Nanobody edits against an acyl carrier protein

Target, acyl carrier protein from Thermotogae: MSTEEILEKVVEIVTEKLGVDAEEVTLDSDLTEDLGADSLDLVDLVMAFEDEFGVKVEDEDVENIATIGDIVDYISKELGVEED

Starting nanobody binder, numbered sequentially along the chain: EVQLVESGGGLVQPGGSLRLSCAASRFTGLIFTMYWVRQAPGKGLEWVSEIGLLGNSTKYPDSVKGRFTISRDNAKNTLYLQMNSLRPEDTAVYYCAADTYTLGRRSVLSGPEYRGQGTLVTVSS

Here is the predicted structure of the unmutated complex.
């Protein structure tokens, strides 16, 4: 699975859960300030990412998440998919 | 700014129970770790419990372990502390605190500006 495939799935989940258009979502998009997520939305997103990618997210990990890019980076690291 | 409001304190006999609440009203960012701390008369602050956003990381000091249970309801942005088997030594003002993210900044709670006004718990016969 490539970083591009991860990004495509992340955008798909985020658009569904937050009710935003895919055109509004970039790597720099902030979940709260740009996409309007609250803490409950983040919990829902984490559950969806766990299901989609087969990863387990811990409380310590979620603290490092603010943007779409942060999500992609986290999932890439957990799956062993990182590009230089 | 984060505004935290504690409630649920009161006078209770030893062995009794109370449930404290902390509402994080009007906050629009992310609230990651939430905490209960307390301050007994004439003493410094003591960490009482903490819980992560997902609810899978909870911690207690030995002084309250087994008697206190922290929980949170993210739909209501509310933190709870169920206190059972209360002892006179649990007498204190209880505060909640939070680690937050908003406006591109991570705020680590290390000062009084993030703590609420507190709720007094008095355990006395």
């Amino acid at each position: 699975m490539s970083t591009e495939e991860i990004l495509e799935k992340v955008v798909e989940i985020v658009t569904e859960k937050l009710g935003v258009d895919a055109e509004e979502v970039t790597l720099d998009s902030d979940l709260t300030e740009d996409l309007g997520a609250d803490s409950l939305d983040l919990v829902d997103l984490v559950m969806a990412f766990e299901d989609e990618f087969g990863v387990k997210v811990e409380d310590e990990d979620v603290e490092n998440i603010a943007t779409i890019g942060d999500i992609v980076d986290y999932i890439s690291k957990e799956l062993g998919v990182e590009e230089d | 700014e984060v505004q935290l409001v504690e409630s649920g304190g009161g006078l209770v006999q030893p062995g009794g129970s109370l449930r404290l609440s902390c509402a994080a009203s009007r906050f629009t960012g992310l609230i990651f770790t939430m905490y209960w701390v307390r301050q007994a008369p004439g003493k410094g602050l003591e960490w009482v419990s903490e819980i992560g956003l997902l609810g899978n990381s909870t911690k207690y000091p030995d002084s309250v372990k087994g008697r206190f249970t922290i929980s949170r309801d993210n739909a209501k942005n509310t933190l709870y502390l169920q206190m059972n088997s209360l002892r006179p030594e649990d007498t204190a003002v209880y505060y909640c605190a939070a680690d937050t993210y908003t406006l591109g900044r991570r705020s680590v709670l290390s000062g009084p500006e993030y703590r609420g006004q507190g709720t007094l718990v008095t355990v006395s016969s």

All structures and binding effects here are computed rather than measured, so they may be mistaken.

1. What does Thr33Pro + Leu54Phe do to the starting binder? Result: Predicted affinity decreases. Originally, Thr33 in CDR1 hydrogen-bonds to target Glu63, and Leu54 in CDR2 rests against a patch including target Val43, Val46 and Val57. The mutant cannot be placed reliably, but proline lacks the hydroxyl and phenylalanine may crowd the patch.

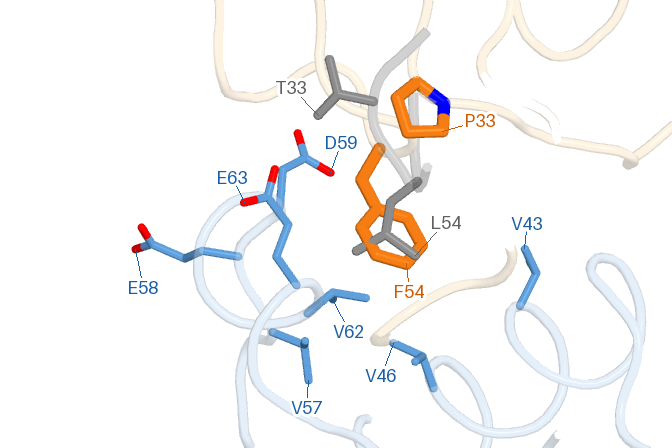
Binder Thr33Pro + Leu54Phe near target Val43, Val46 and Glu63, with old side chains gray, new ones orange and target residues blue. These views use one predicted model apiece and draw its polar contacts as dashes; only those that persist from model to model count as bonds in the text.

2. How does Leu54Arg + Asn56Thr fare in CDR2? Result: It lowers predicted affinity. Binder Asn56 normally hydrogen-bonds to target Asp59. The new contacts are uncertain, though a charged arginine plausibly suits the target's valines less well than leucine does.

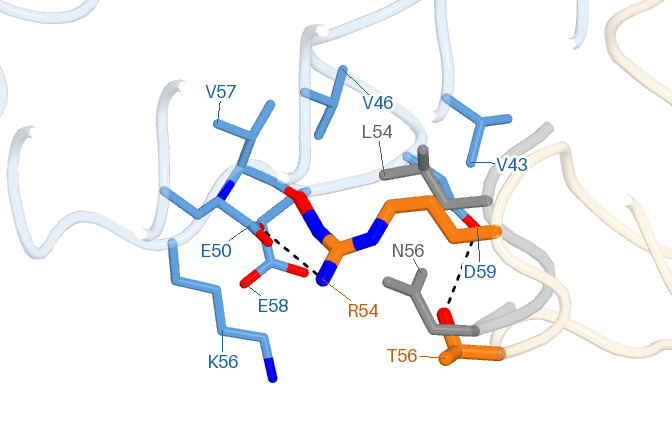
Binder Leu54Arg + Asn56Thr with target Val43, Val46 and Asp59.

3. What follows from Phe32Tyr + Gly104Glu? Result: Predicted affinity holds roughly steady, and the start remains the running best. Binder Phe32 lies against target Val62 and Glu63, while Gly104 in CDR3 grazes target Glu33. Without a dependable mutant structure, the tolerance is unexplained.

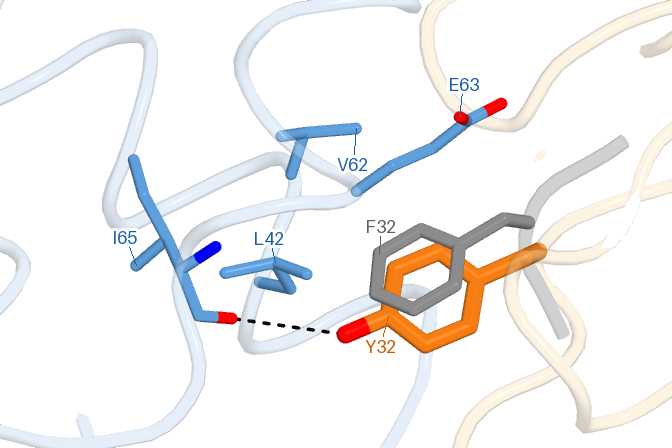
Binder Phe32Tyr beside target Leu42, Val62 and Glu63.

4. What about Leu30Thr + Leu53Trp? Result: Affinity is predicted to decrease. Both binder leucines touch target Leu42, and Leu53 also meets target Ser39, Val43 and Val62. Threonine may offer too little hydrophobic surface, or tryptophan too much bulk, but the binding geometry is unresolved.

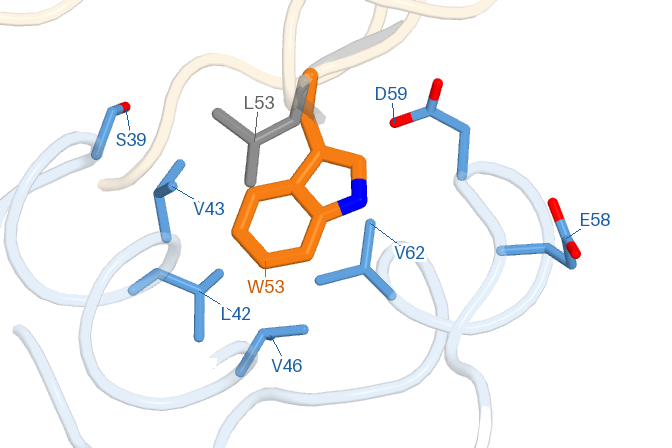
Binder Leu53Trp, laid onto the earlier pose, near target Leu42, Val43 and Val62.

5. Does Leu30Tyr + Leu103Gln shift binding? Result: Predicted affinity is about the same, and neither edit is kept. Binder Tyr30 retains contact with target Thr32, Asp38 and Leu42 and adds Ala37, while binder Gln103 holds target Glu33 as leucine does. The lost bond from binder Arg106 to target Glu63's backbone may offset any gain.

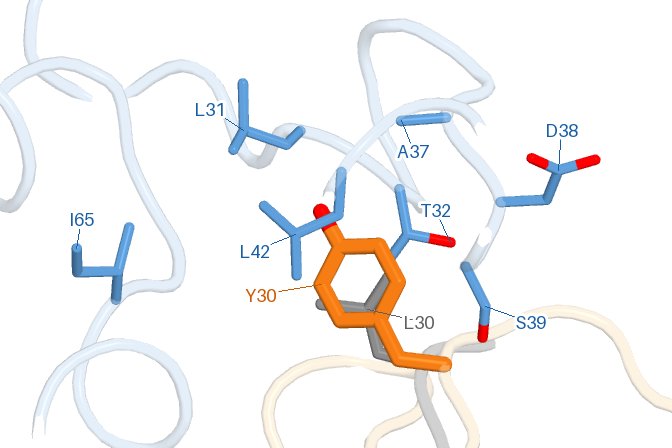
Binder Leu30Tyr among target Thr32, Ala37, Asp38 and Leu42.

6. How does Leu30Val + Ser57Leu compare? Result: Predicted affinity falls. Before the edits, binder Ser57 sits against target Asp59 and bonds to it through the backbone. Leucine may fit that polar spot poorly, or the shorter Val30 may lose reach; no trustworthy pose settles it.

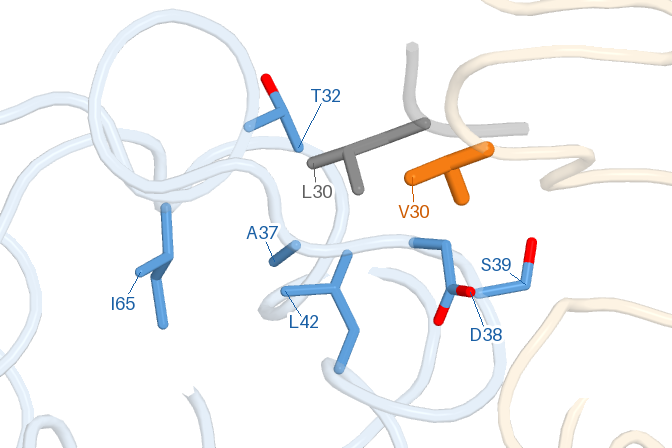
Binder Leu30Val near target Thr32, Asp38 and Leu42.

7. What happens with Gly52Glu + Asn56Phe? Result: The pair decreases predicted affinity. Both binder positions adjoin target Asp59. The mutant's placement is uncertain, but glutamate could repel that acid, and phenylalanine cannot make asparagine's side-chain hydrogen bond.

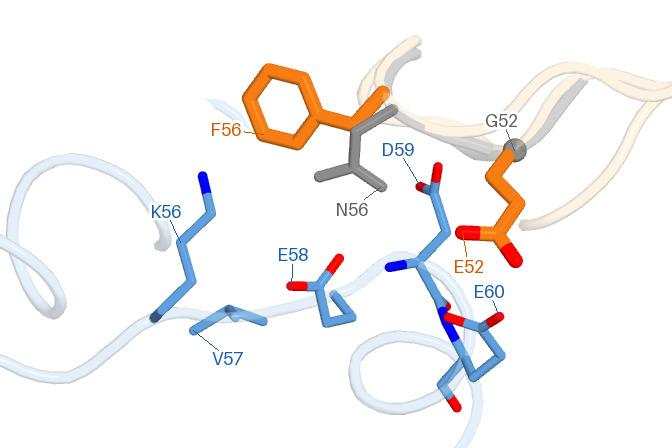
Binder Gly52Glu + Asn56Phe, laid onto the earlier pose, beside target Glu58, Asp59 and Glu60.

8. What does Thr33Arg + Asn56Arg do? Result: Predicted affinity increases, making this the running best. Binder Arg33 forms salt bridges with target Glu60 and Glu63, while binder Arg56 pairs with target Glu50 and bonds to target Val57's backbone. Target Glu63 loses its salt bridge to binder Arg106 but also its unfavorable closeness to binder Asp99. Matching the acidic surface probably helps, though neither edit is tested alone.

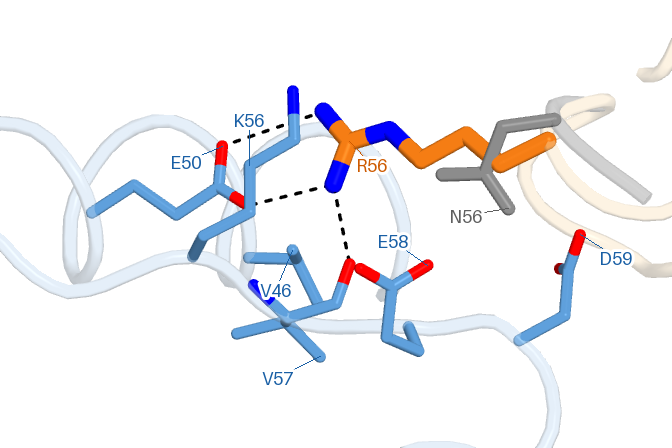
Binder Asn56Arg with target Glu50, Val57 and Asp59.

9. How does Gly55Arg + Arg56Tyr fare? Result: Predicted affinity decreases sharply. Tyrosine cannot keep the salt bridge to target Glu50, and arginine may not fit where binder Gly55 skirts target Asp59. Both ideas are tentative because the complex is not reliably modelled.

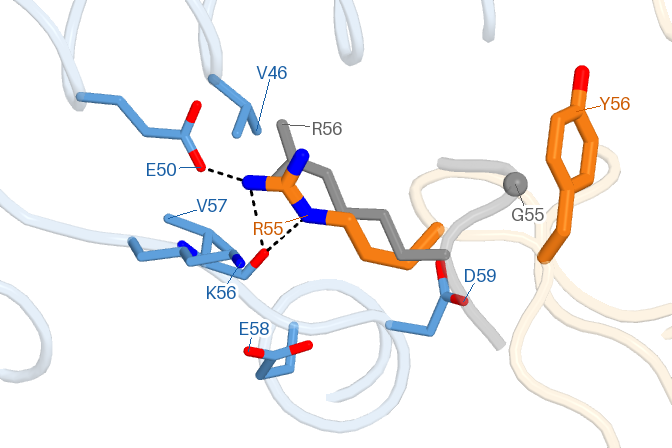
Binder Gly55Arg + Arg56Tyr near target Glu50 and Asp59.

10. What comes of Arg33Lys + Arg56Asn? Result: There is a large decrease in predicted affinity. No clear pose emerges, but asparagine gives up the charge facing target Glu50, and lysine may span target Glu60 and Glu63 less well than arginine's broad tip.

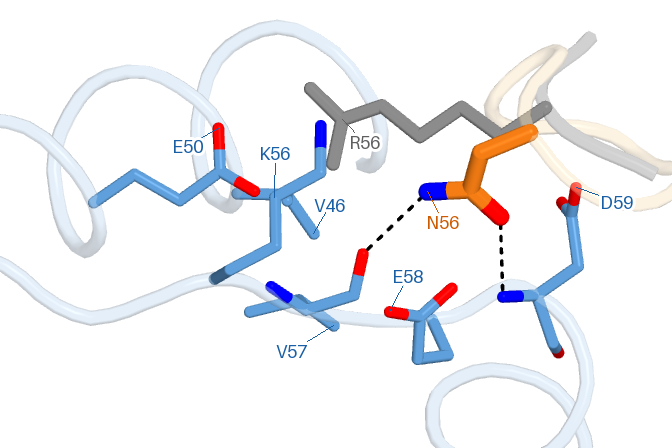
Binder Arg56Asn beside target Glu50, Val57 and Asp59.

11. What is the effect of Thr102Val + Arg106Lys in CDR3? Result: Predicted affinity barely moves, so the running best stays. Binder position 102 only brushes target Glu33 either way. Binder Lys106 keeps the bond to target Glu63's backbone and adds one to target Asn64, without evident benefit.

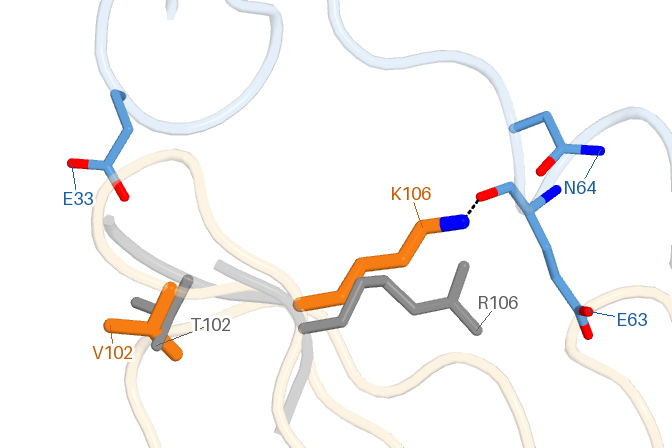
Binder Thr102Val + Arg106Lys with target Glu33, Glu63 and Asn64.

12. What about Thr102Ser + Glu113Asp? Result: Predicted affinity increases, and both edits carry forward. Binder Ser102 still only grazes target Glu33, and position 113, also in CDR3, has no lasting target contact before or after. The contacts do not explain this gain.

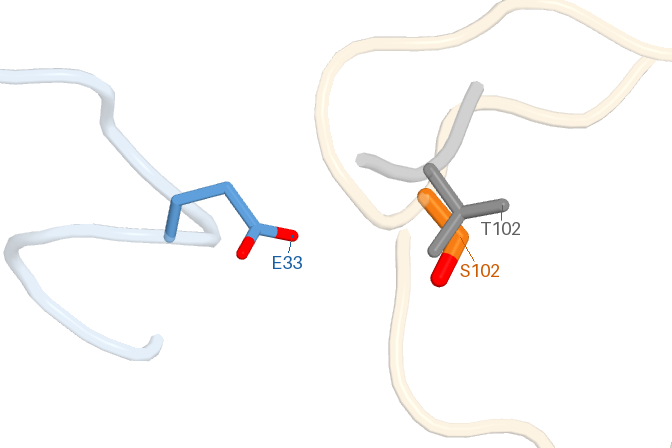
Binder Thr102Ser near target Glu33.

13. How does Ile31Trp + Phe32Val compare? Result: Predicted affinity drops steeply. Binder Trp31 loses isoleucine's backbone bond to target Ser39, and Val32 touches target Glu63 but no longer Leu42. Binder Leu53, Tyr101 and Arg106 also lose contacts. A new salt bridge from binder Arg26 to target Asp38 apparently cannot compensate.

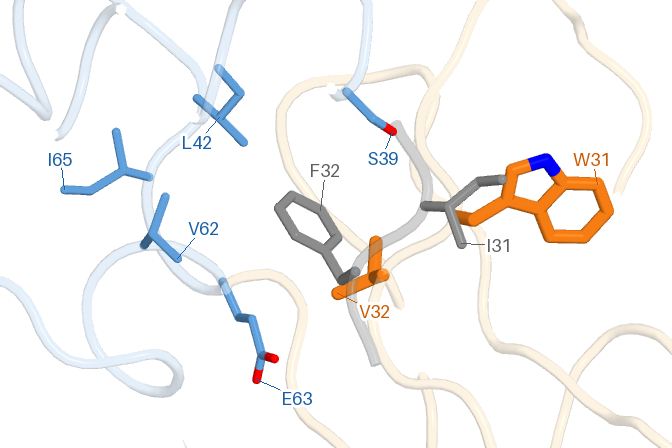
Binder Ile31Trp + Phe32Val beside target Ser39, Leu42 and Glu63.

14. What happens with Gly29Trp + Gly104Asn? Result: Predicted affinity decreases greatly. Binder position 29 loses its light touch on target Ala37 and Asp38, and position 104 leaves target Glu33. Bonds from binder Arg33, Tyr101 and Leu103 also disappear, suggesting that the larger side chains displace the loops.

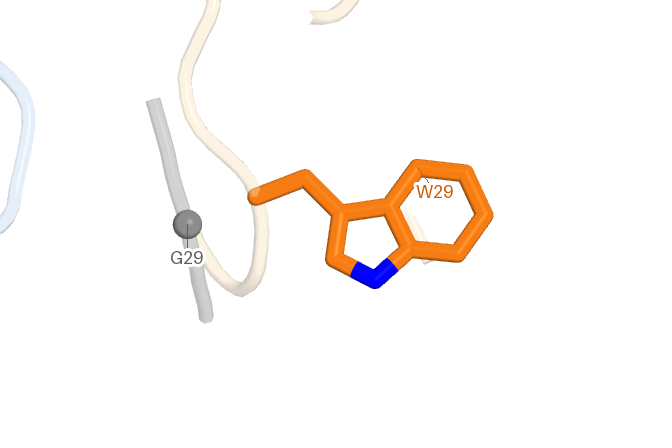
Binder Gly29Trp, with no target residue close enough to draw.

15. What follows from Leu30Ile + Leu103Gly? Result: Predicted affinity increases greatly, and this mutant becomes the running best. Binder Ile30 keeps leucine's partners, target Thr32, Asp38 and Leu42, while Gly103 trades target Glu33 for a backbone bond to Thr32. Binder Gly29 gains a backbone bond to target Ser39, framework Asn74 meets that serine, and binder Phe32 regains target Val62. The loops seem to seat more closely, through either edit or both.

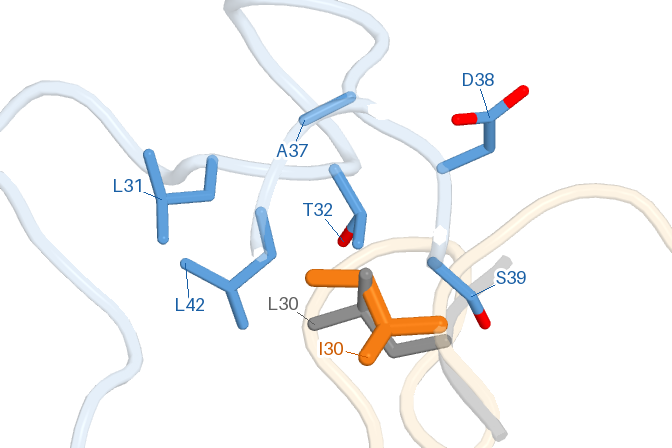
Binder Leu30Ile among target Thr32, Asp38 and Leu42.

16. What does Tyr101Arg + Arg106Glu do? Result: A large decrease in predicted affinity follows. Binder Tyr101 hydrogen-bonds to target Asp30 and lies against Asp30, Thr32 and Ala66; arginine instead bonds to the target backbone at Glu63 and Ile65. Those are binder Arg106's former partners, and Glu106 makes no steady contact, perhaps repelled by the acidic surface.

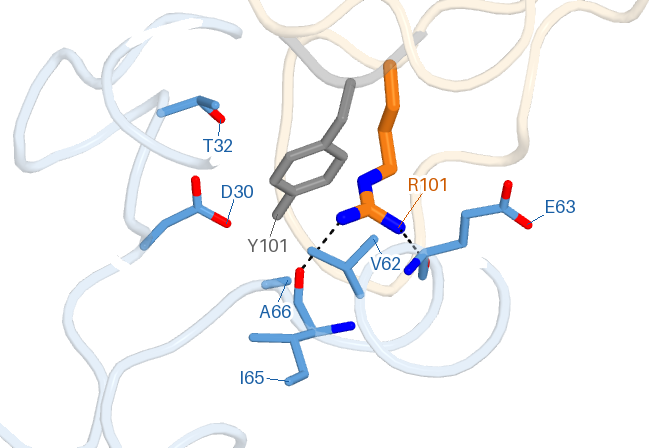
Binder Tyr101Arg with target Asp30, Thr32, Glu63 and Ile65.

17. How does Arg56Asn + Gly104Ser fare? Result: Affinity is predicted to fall sharply. Binder Asn56 still bonds to the target backbone but lacks the salt bridge to target Glu50. Binder Ser104 swaps a backbone bond to target Thr32 for a bond to Asp30. The lost charge is a plausible cause, as in mutant 10, though neither mutant isolates it.

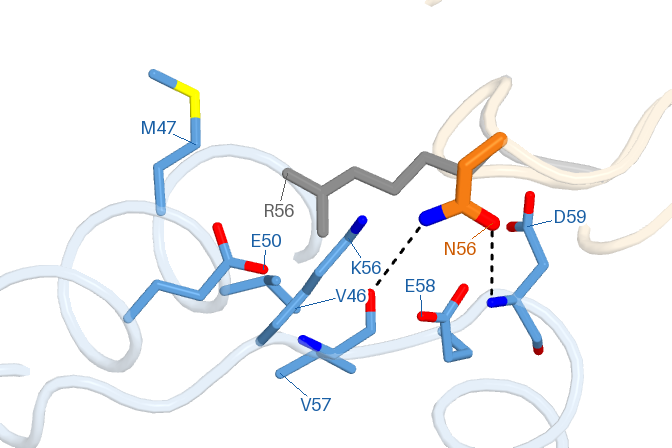
Binder Arg56Asn near target Glu50, Val57 and Asp59.

18. What comes of Gly29Ser + Gly104Ser? Result: Predicted affinity is much lower. The binder glycines' backbone bonds to target Ser39 and Thr32 vanish, as does binder Tyr101's bond to target Asp30. Glycine may allow a close approach in this running best, although mutant 3 tolerates Glu104 before the Thr32 bond exists.

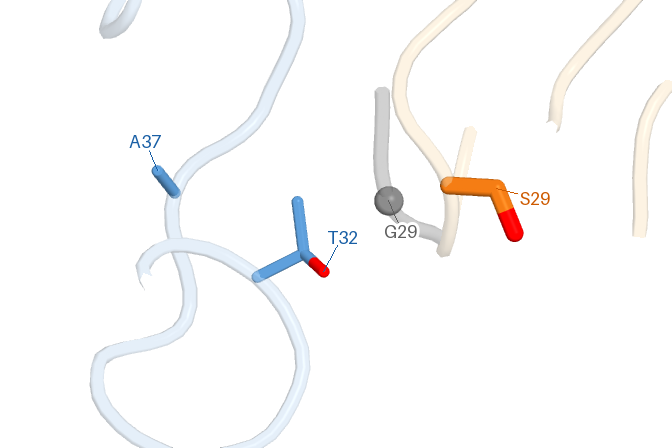
Binder Gly29Ser beside target Thr32 and Ala37.

19. What is the effect of Ile30Leu + Ser57Arg? Result: Predicted affinity decreases steeply. Binder Leu30 keeps the same partners, and Arg57 replaces serine's hydrogen bond to target Glu60 with a salt bridge. However, binder Arg33 loses its own bridge there, and binder Gly29 and Gly55 lose backbone bonds. The arginines may compete, or leucine may reseat CDR1.

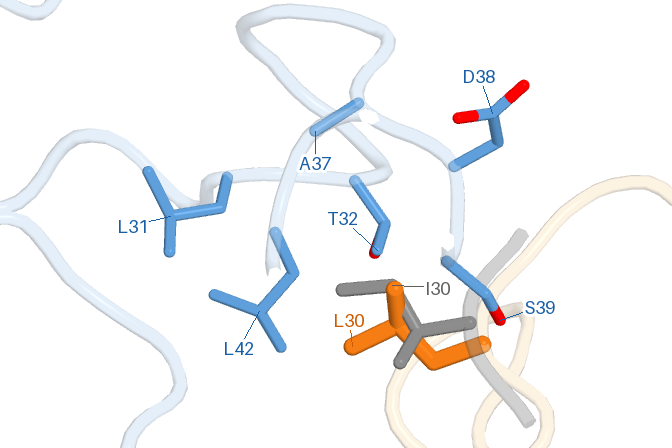
Binder Ile30Leu with target Thr32, Asp38 and Leu42.

The overall best is mutant 15, with far higher predicted affinity than the start and a confidently modelled interface. It carries Leu30Ile + Thr33Arg + Asn56Arg + Thr102Ser + Leu103Gly + Glu113Asp.

Its sequence: EVQLVESGGGLVQPGGSLRLSCAASRFTGIIFRMYWVRQAPGKGLEWVSEIGLLGRSTKYPDSVKGRFTISRDNAKNTLYLQMNSLRPEDTAVYYCAADTYSGGRRSVLSGPDYRGQGTLVTVSS

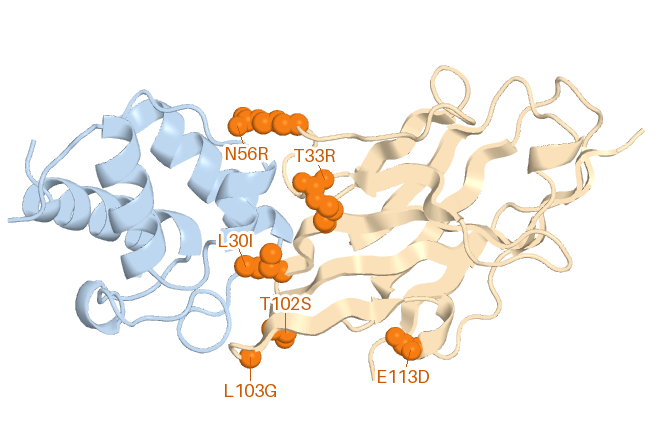
The final complex, with the target pale blue, the binder pale orange and side chains that differ from the start as orange spheres.

Against this target, the predictions favor a hydrophobic center flanked by well-placed positive charges. Binder Ile30, Phe32, Leu53 and Leu54 cover the patch around target Leu42, Val43, Val46 and Val62. Binder Arg33 pairs with target Glu60 and Glu63, and binder Arg56 with target Glu50. Small residues appear to let the binder backbone bond closely: Gly29 to target Ser39, Gly55 and Ser57 to target Asp59, and Gly103 and Gly104 to target Thr32. In CDR3, aromatic Tyr101 and basic Arg106 add hydrogen bonds.

Because the edits come in pairs, individual blame is uncertain. Still, the predictions argue against bulk at binder positions 29, 31, 53, 54, 55 and 57, against acids at 52 and 106, and against giving up the arginines at 33 and 56. Extra positive charge alone is not enough: mutants with arginine at 54, 55, 57 or 101 all lose predicted affinity.